Biochemist: This site on Streptomyces GrpE is a largely hydrophobic helical surface edged with polar and charged groups, so a partner must cover the first without stranding the second. We have a 64-residue minibinder.

Target: MEKEQLPVTDLSLRRLLDERTADLQRVKAEYDNYRKQVRRDRMAVREIAVANVLRALLPVLDAVDRACELEPITPGLDGIADTLRTQLGSLGLQSFGEKGDAFDPAFHDAVAHLVSSDADRLACTQILCLGYRVGDHLLRPAHVEVVGPPRPE

Starting binder: NSAFSGPEDAEMADALRDLARYVIRQAVAEESPELVSELRRLFRAVFREFGIEPPADVFSDDDQ

How does it sit?

Structural biologist: Every structure and outcome here is computed, not measured. Binder helix 1 runs from target V53 past L84 to T74, while helix 2 follows target N52 to A67. Each step makes substitutions in the incumbent, the best binder so far.

Biochemist: What do A15->R and Y22->E do in helix 1?

Structural biologist: The modelled interface improves greatly, and this becomes the incumbent. A15 had no steady contact, whereas arginine reaches far enough to hydrogen-bond to target S90 and lie against L91. E22 still touches target T83 but loses tyrosine's hydrogen bond, and binder Q26 now bonds there. Neither substitution can be credited alone.

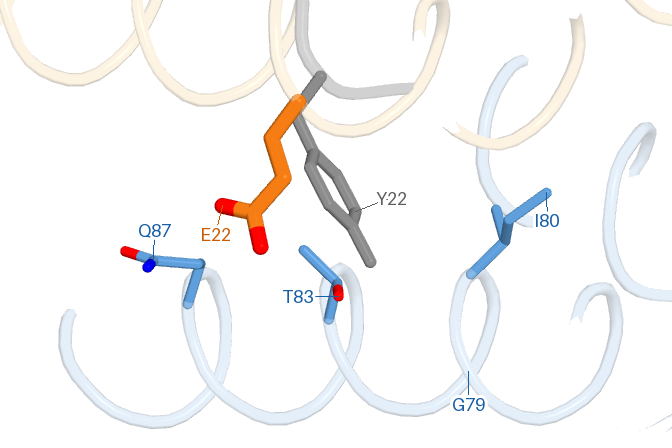
Y22->E near target I80, T83 and Q87, with the old side chain gray, the new one orange and target residues blue. These views use one predicted model apiece and draw its polar contacts as dashes; the discussion ignores those that don't recur across predictions.

Biochemist: And E30->K in helix 1 with F43->V in helix 2?

Structural biologist: That underperforms badly in silico, with no reliable placement. E30 hydrogen-bonded to target T74 and the G76 backbone, and F43 covered target L57 and V60. Losing an acceptor or shrinking the hydrophobic cover could be responsible.

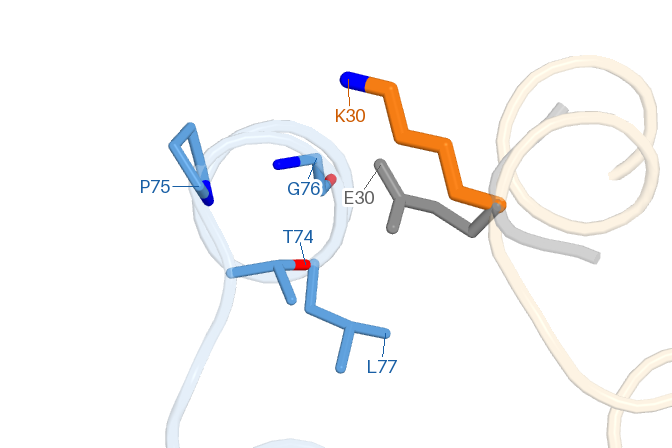
E30->K, overlaid on the incumbent's pose, near target T74, G76 and L77.

Biochemist: What about A3->S and F4->H in the N-terminal loop, plus F50->Y in helix 2?

Structural biologist: A much weaker binder is expected. A3 hardly engaged, but F4 rested on target V53, which the more polar histidine leaves. Y50 keeps V53 and hydrogen-bonds to the target backbone, yet loses packing on N52 and A56. The new bonds may not repay the lost nonpolar contact.

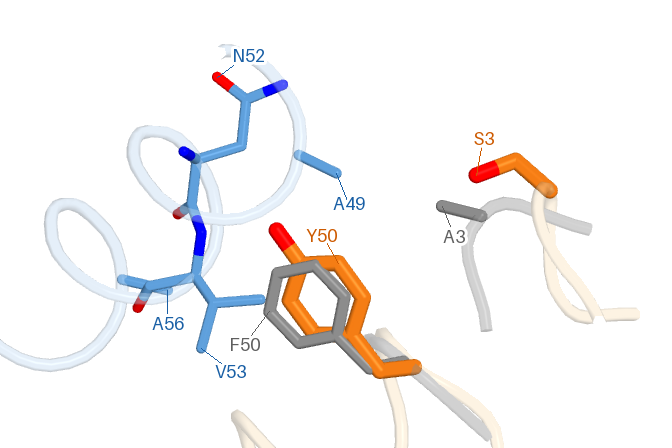
F50->Y and A3->S near target A49, N52, V53 and A56.

Biochemist: Suppose helix 2 takes V46->W and E49->V.

Structural biologist: The modelled interface deteriorates sharply, and the binder cannot be placed with confidence. V46 fitted against target A56 and L57, while E49 only grazed A56. Tryptophan is plausibly too large for the valine's space.

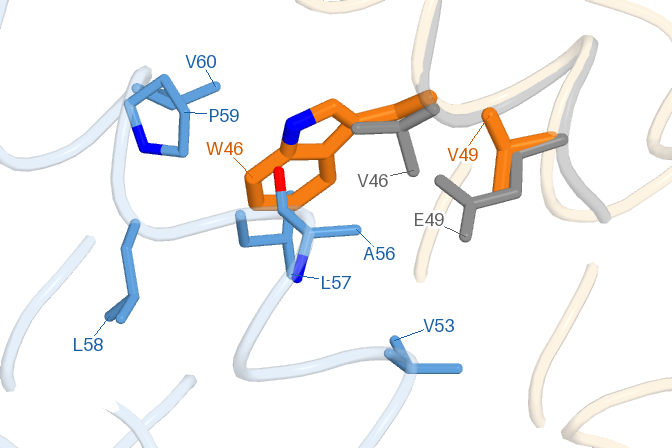
V46->W and E49->V, overlaid on the incumbent's pose, near target A56, L57 and V60.

Biochemist: How about V23->L in helix 1, with F4->L and S32->R in loops?

Structural biologist: This outperforms in silico and becomes the incumbent. V23 touched only target L84, while the longer leucine adds I80 and T83. S32 had no steady partner, but R32 forms a salt bridge with target E71, hydrogen-bonds to T74 and lies on L77. The added reach probably outweighs L4 leaving target V53 and binder E30 losing its hydrogen bonds.

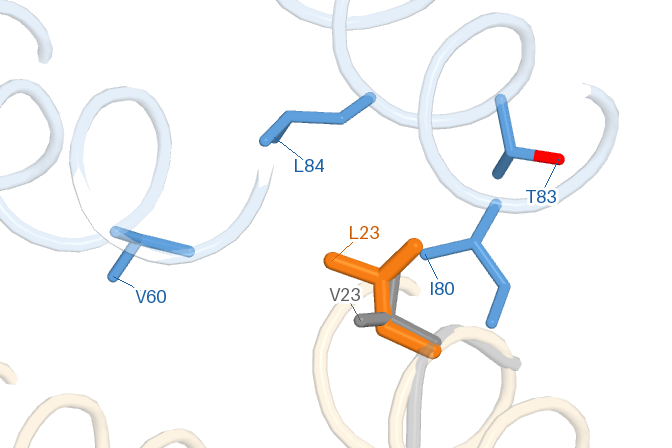
V23->L among target V60, I80, T83 and L84.

Biochemist: What comes of S2->E near the N-terminus and F43->Y?

Structural biologist: The pair is computed to be unfavorable. Position 2 loses only a glancing touch on target N52. Y43 keeps target L57 and V60, but its hydroxyl may sit poorly among them. Binder L16 also loses L57, and R32 its hydrogen bond.

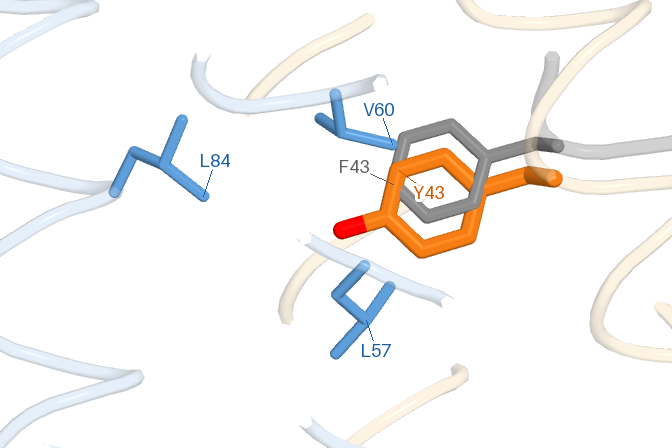
F43->Y beside target L57, V60 and L84.

Biochemist: And M12->Q with R15->H, both in helix 1?

Structural biologist: They are expected to reduce affinity substantially. M12 bridged target V53 and L91, whereas glutamine merely brushes V50, and H15 loses target S90 and L91. A polar amide is probably a poor replacement for methionine between two hydrophobic residues.

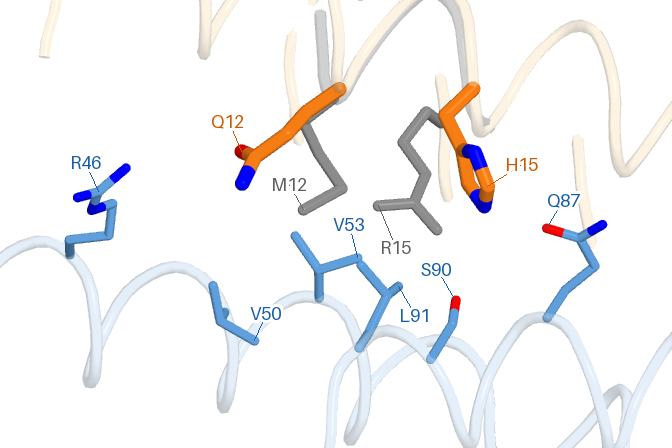
M12->Q and R15->H near target V50, V53, S90 and L91.

Biochemist: Take L16->T and E22->K in helix 1, with L42->F in helix 2.

Structural biologist: The set is computed to be strongly unfavorable, leaving no dependable pose. L16 covered target V53 and L57, E22 touched T83, and L42 lay on P59 and V60. Small, polar threonine is a plausible cause, though the charge reversal and bulkier ring could contribute.

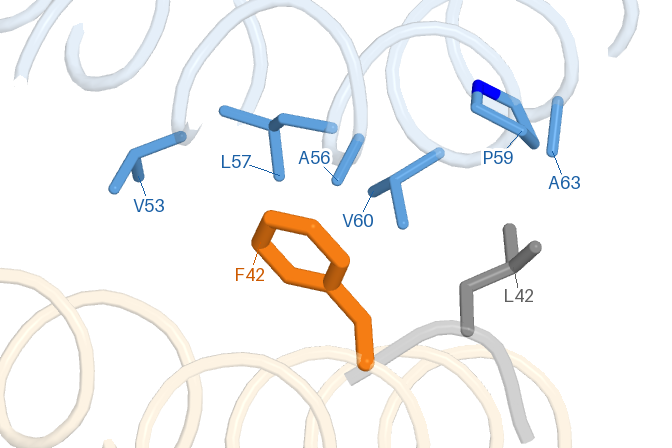
L42->F near target A56, P59, V60 and A63.

Biochemist: What happens with E8->M and L16->E in helix 1?

Structural biologist: The modelled interface deteriorates severely, and the placement is uncertain. Methionine cannot keep E8's salt bridge to target R46. Glutamate would put a charge against target V53 and L57, where shedding its water should be costly.

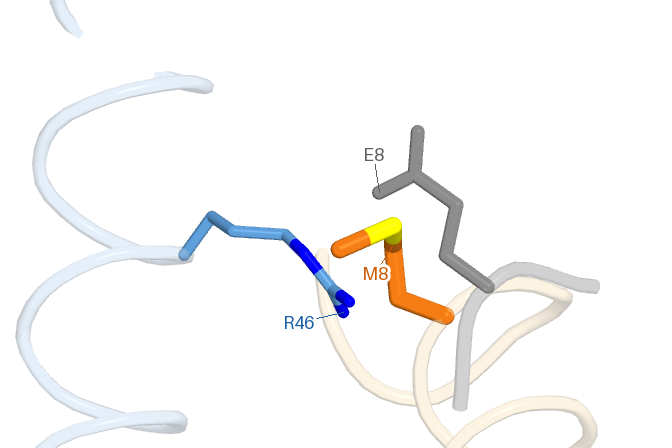
E8->M, overlaid on the incumbent's pose, beside target R46.

Biochemist: And R15->S, Q26->M in helix 1, and E49->R?

Structural biologist: Predicted affinity is essentially unchanged, so the incumbent stays. S15 gives up target S90 and L91. M26 trades hydrogen bonds to target T83 and the I80 backbone for packing on G79 and I80, while R49 settles against target A56. Either those polar contacts are dispensable or the new packing compensates.

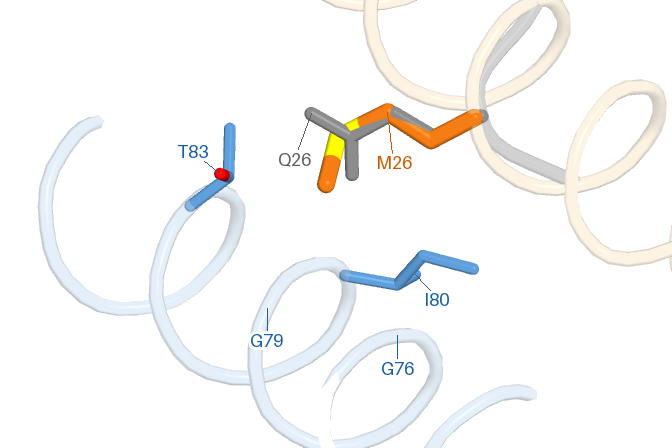
Q26->M near target G79, I80 and T83.

Biochemist: What of the neighbors E22->L and L23->F?

Structural biologist: This is expected to be a far weaker binder, with no trustworthy pose. E22 touched target T83, and L23 nestled among I80, T83 and L84. A rigid ring may not fit there, although the leucine at 22 is not cleared.

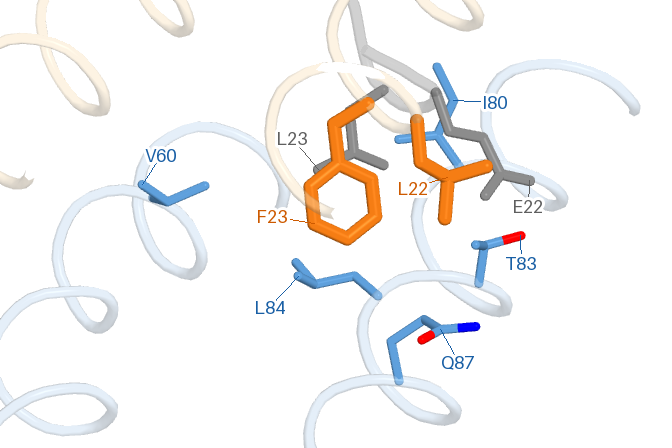
L23->F and E22->L near target I80, T83 and L84.

Biochemist: How do E8->F and M12->H fare?

Structural biologist: They underperform by a wide margin in silico. F8 abandons target R46, and H12 touches V50 instead of V53 and L91. As with glutamine, a more polar residue at 12 seems unable to do methionine's job, but the lost salt bridge confounds this.

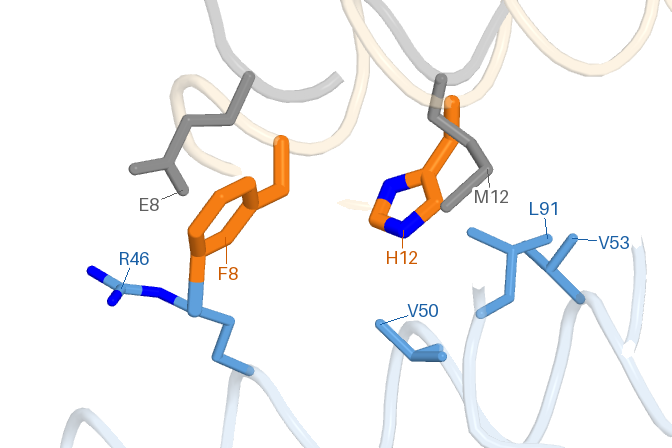
M12->H and E8->F near target R46, V50, V53 and L91.

Biochemist: Consider A27->W in helix 1 and E38->V in helix 2.

Structural biologist: Affinity is expected to fall steeply, and no convincing pose emerges. A27 just reached target I80, so tryptophan may crowd that spot. Valine also removes E38's salt bridge with target R66.

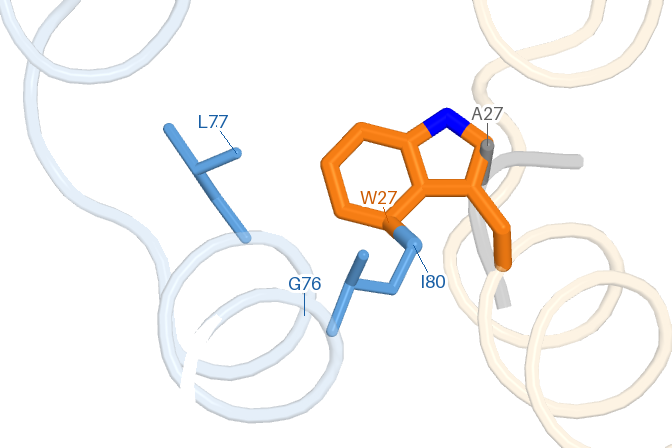
A27->W near target G76, L77 and I80.

Biochemist: And E22->Y, L42->P and F50->Y?

Structural biologist: The modelled interface holds level, and the incumbent remains. Y22 touches target T83 as glutamate did, P42 keeps V60 but loses P59, and Y50 packs only against V53. Proline usually strains a helix, so the tolerance is surprising. New contacts from binder L4, M12 and E30 may compensate.

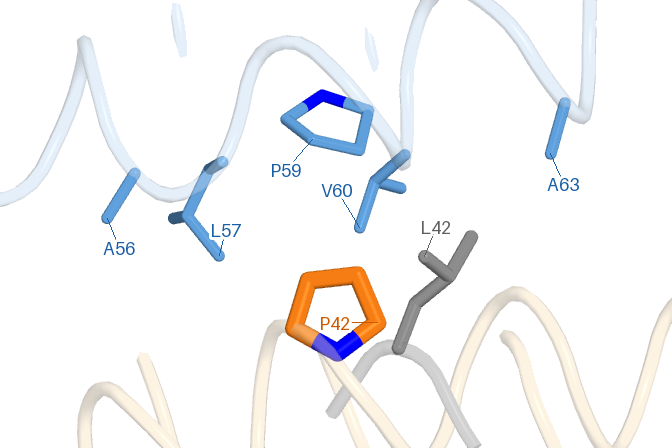
L42->P near target A56, P59 and V60.

Biochemist: What about R15->G, L16->Y and E49->D?

Structural biologist: Together they are computed to be highly unfavorable. G15 loses target S90 and L91, and D49 its faint touch on A56. Y16 keeps target V53 and L57 and adds L91, but binder M12 leaves V53 and E8 loses its salt bridge. The ring may displace its neighbors, and glycine may loosen the helix.

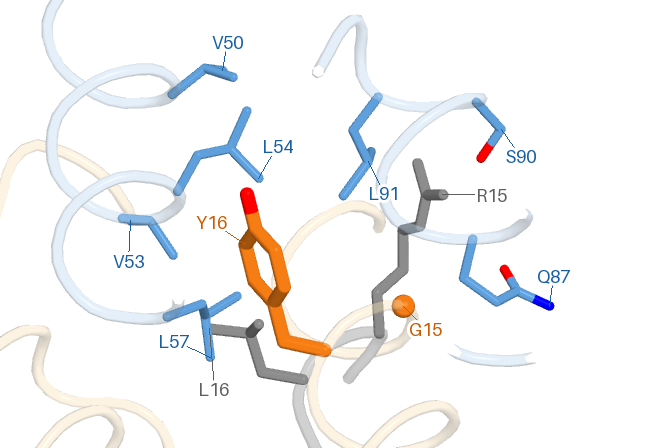
L16->Y and R15->G near target V53, L57, S90 and L91.

Biochemist: Suppose we take E22->Y, E38->D and F43->K.

Structural biologist: It performs about equally in silico and is not kept. The pose shifts: Y22 stays on target T83, the shorter D38 loses R66, and K43 leaves L57 and V60. Binder L4 gains target V45 and R46, while L16 and L19 lose packing. The contacts do not explain why this costs so little.

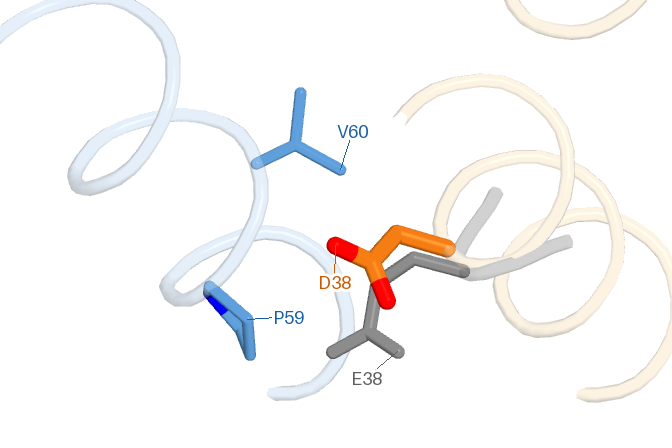
E38->D near target P59 and V60, with the old binder overlaid on the new pose.

Biochemist: And R15->P with F50->Y?

Structural biologist: A weaker binder is expected. P15 loses target S90 and L91 and may distort helix 1. Y50 keeps target V53 and bonds to the N52 backbone but loses A56. Since Y50 also appeared in a neutral step, I suspect the proline.

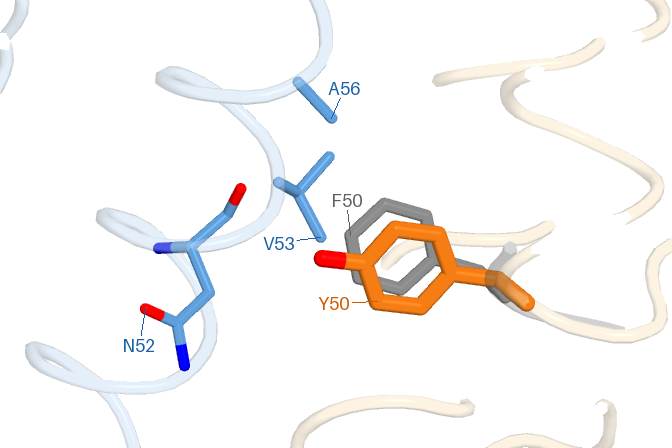
F50->Y beside target N52, V53 and A56.

Biochemist: What do R15->S and E30->D give?

Structural biologist: The pair is computed to be roughly neutral and is not adopted. S15 again loses target S90 and L91, and binder E8 loses its salt bridge. E30 only rested on target G76, whereas D30 adds hydrogen bonds to T74 and the L77 backbone, possibly offsetting those losses.

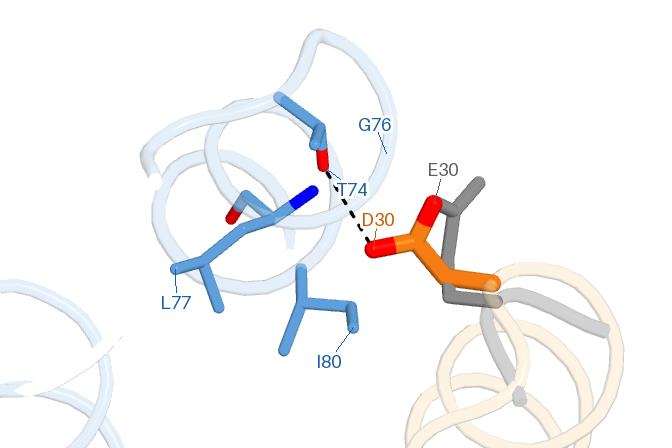
E30->D near target T74, G76 and L77.

Biochemist: Which design comes out best?

Structural biologist: The incumbent carrying F4->L, A15->R, Y22->E, V23->L and S32->R, which is expected to be a much stronger binder than the start.

Its sequence is: NSALSGPEDAEMADRLRDLARELIRQAVAEERPELVSELRRLFRAVFREFGIEPPADVFSDDDQ

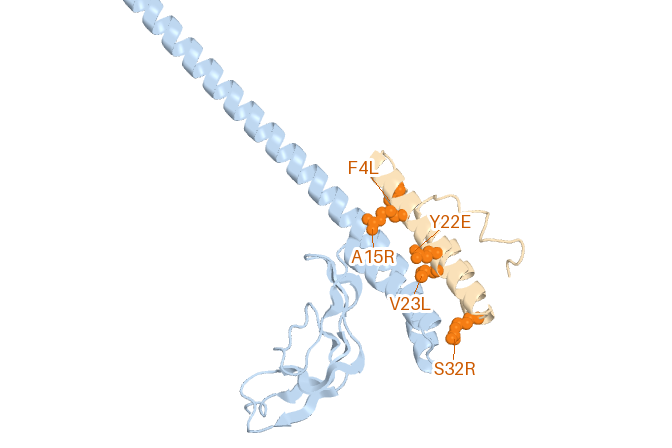
The whole final complex, with the target pale blue, the binder pale orange and side chains differing from the start as orange spheres.

Biochemist: So what does this target want from a binder?

Structural biologist: The predictions favor flexible, medium-sized hydrophobic side chains along helix 1: binder M12 and L16 over target V53, L57 and L91, and L19 and L23 around target L84. On helix 2, they favor compact V46, with L42, F43 and F50 covering the target from N52 to V60, though those three can change in some combinations.

At the edges, the favored design pairs binder E8, R32 and E38 with target R46, E71 and R66, and uses R15 and Q26 for hydrogen bonds. Several of these contacts appear replaceable, and position 22 accepts glutamate or tyrosine.

The predictions argue against polar residues at binder 12 and 16, large rings at 16, 23, 27 and 46, and glycine or proline at 15. Because substitutions always came in groups, each of these preferences is an inference.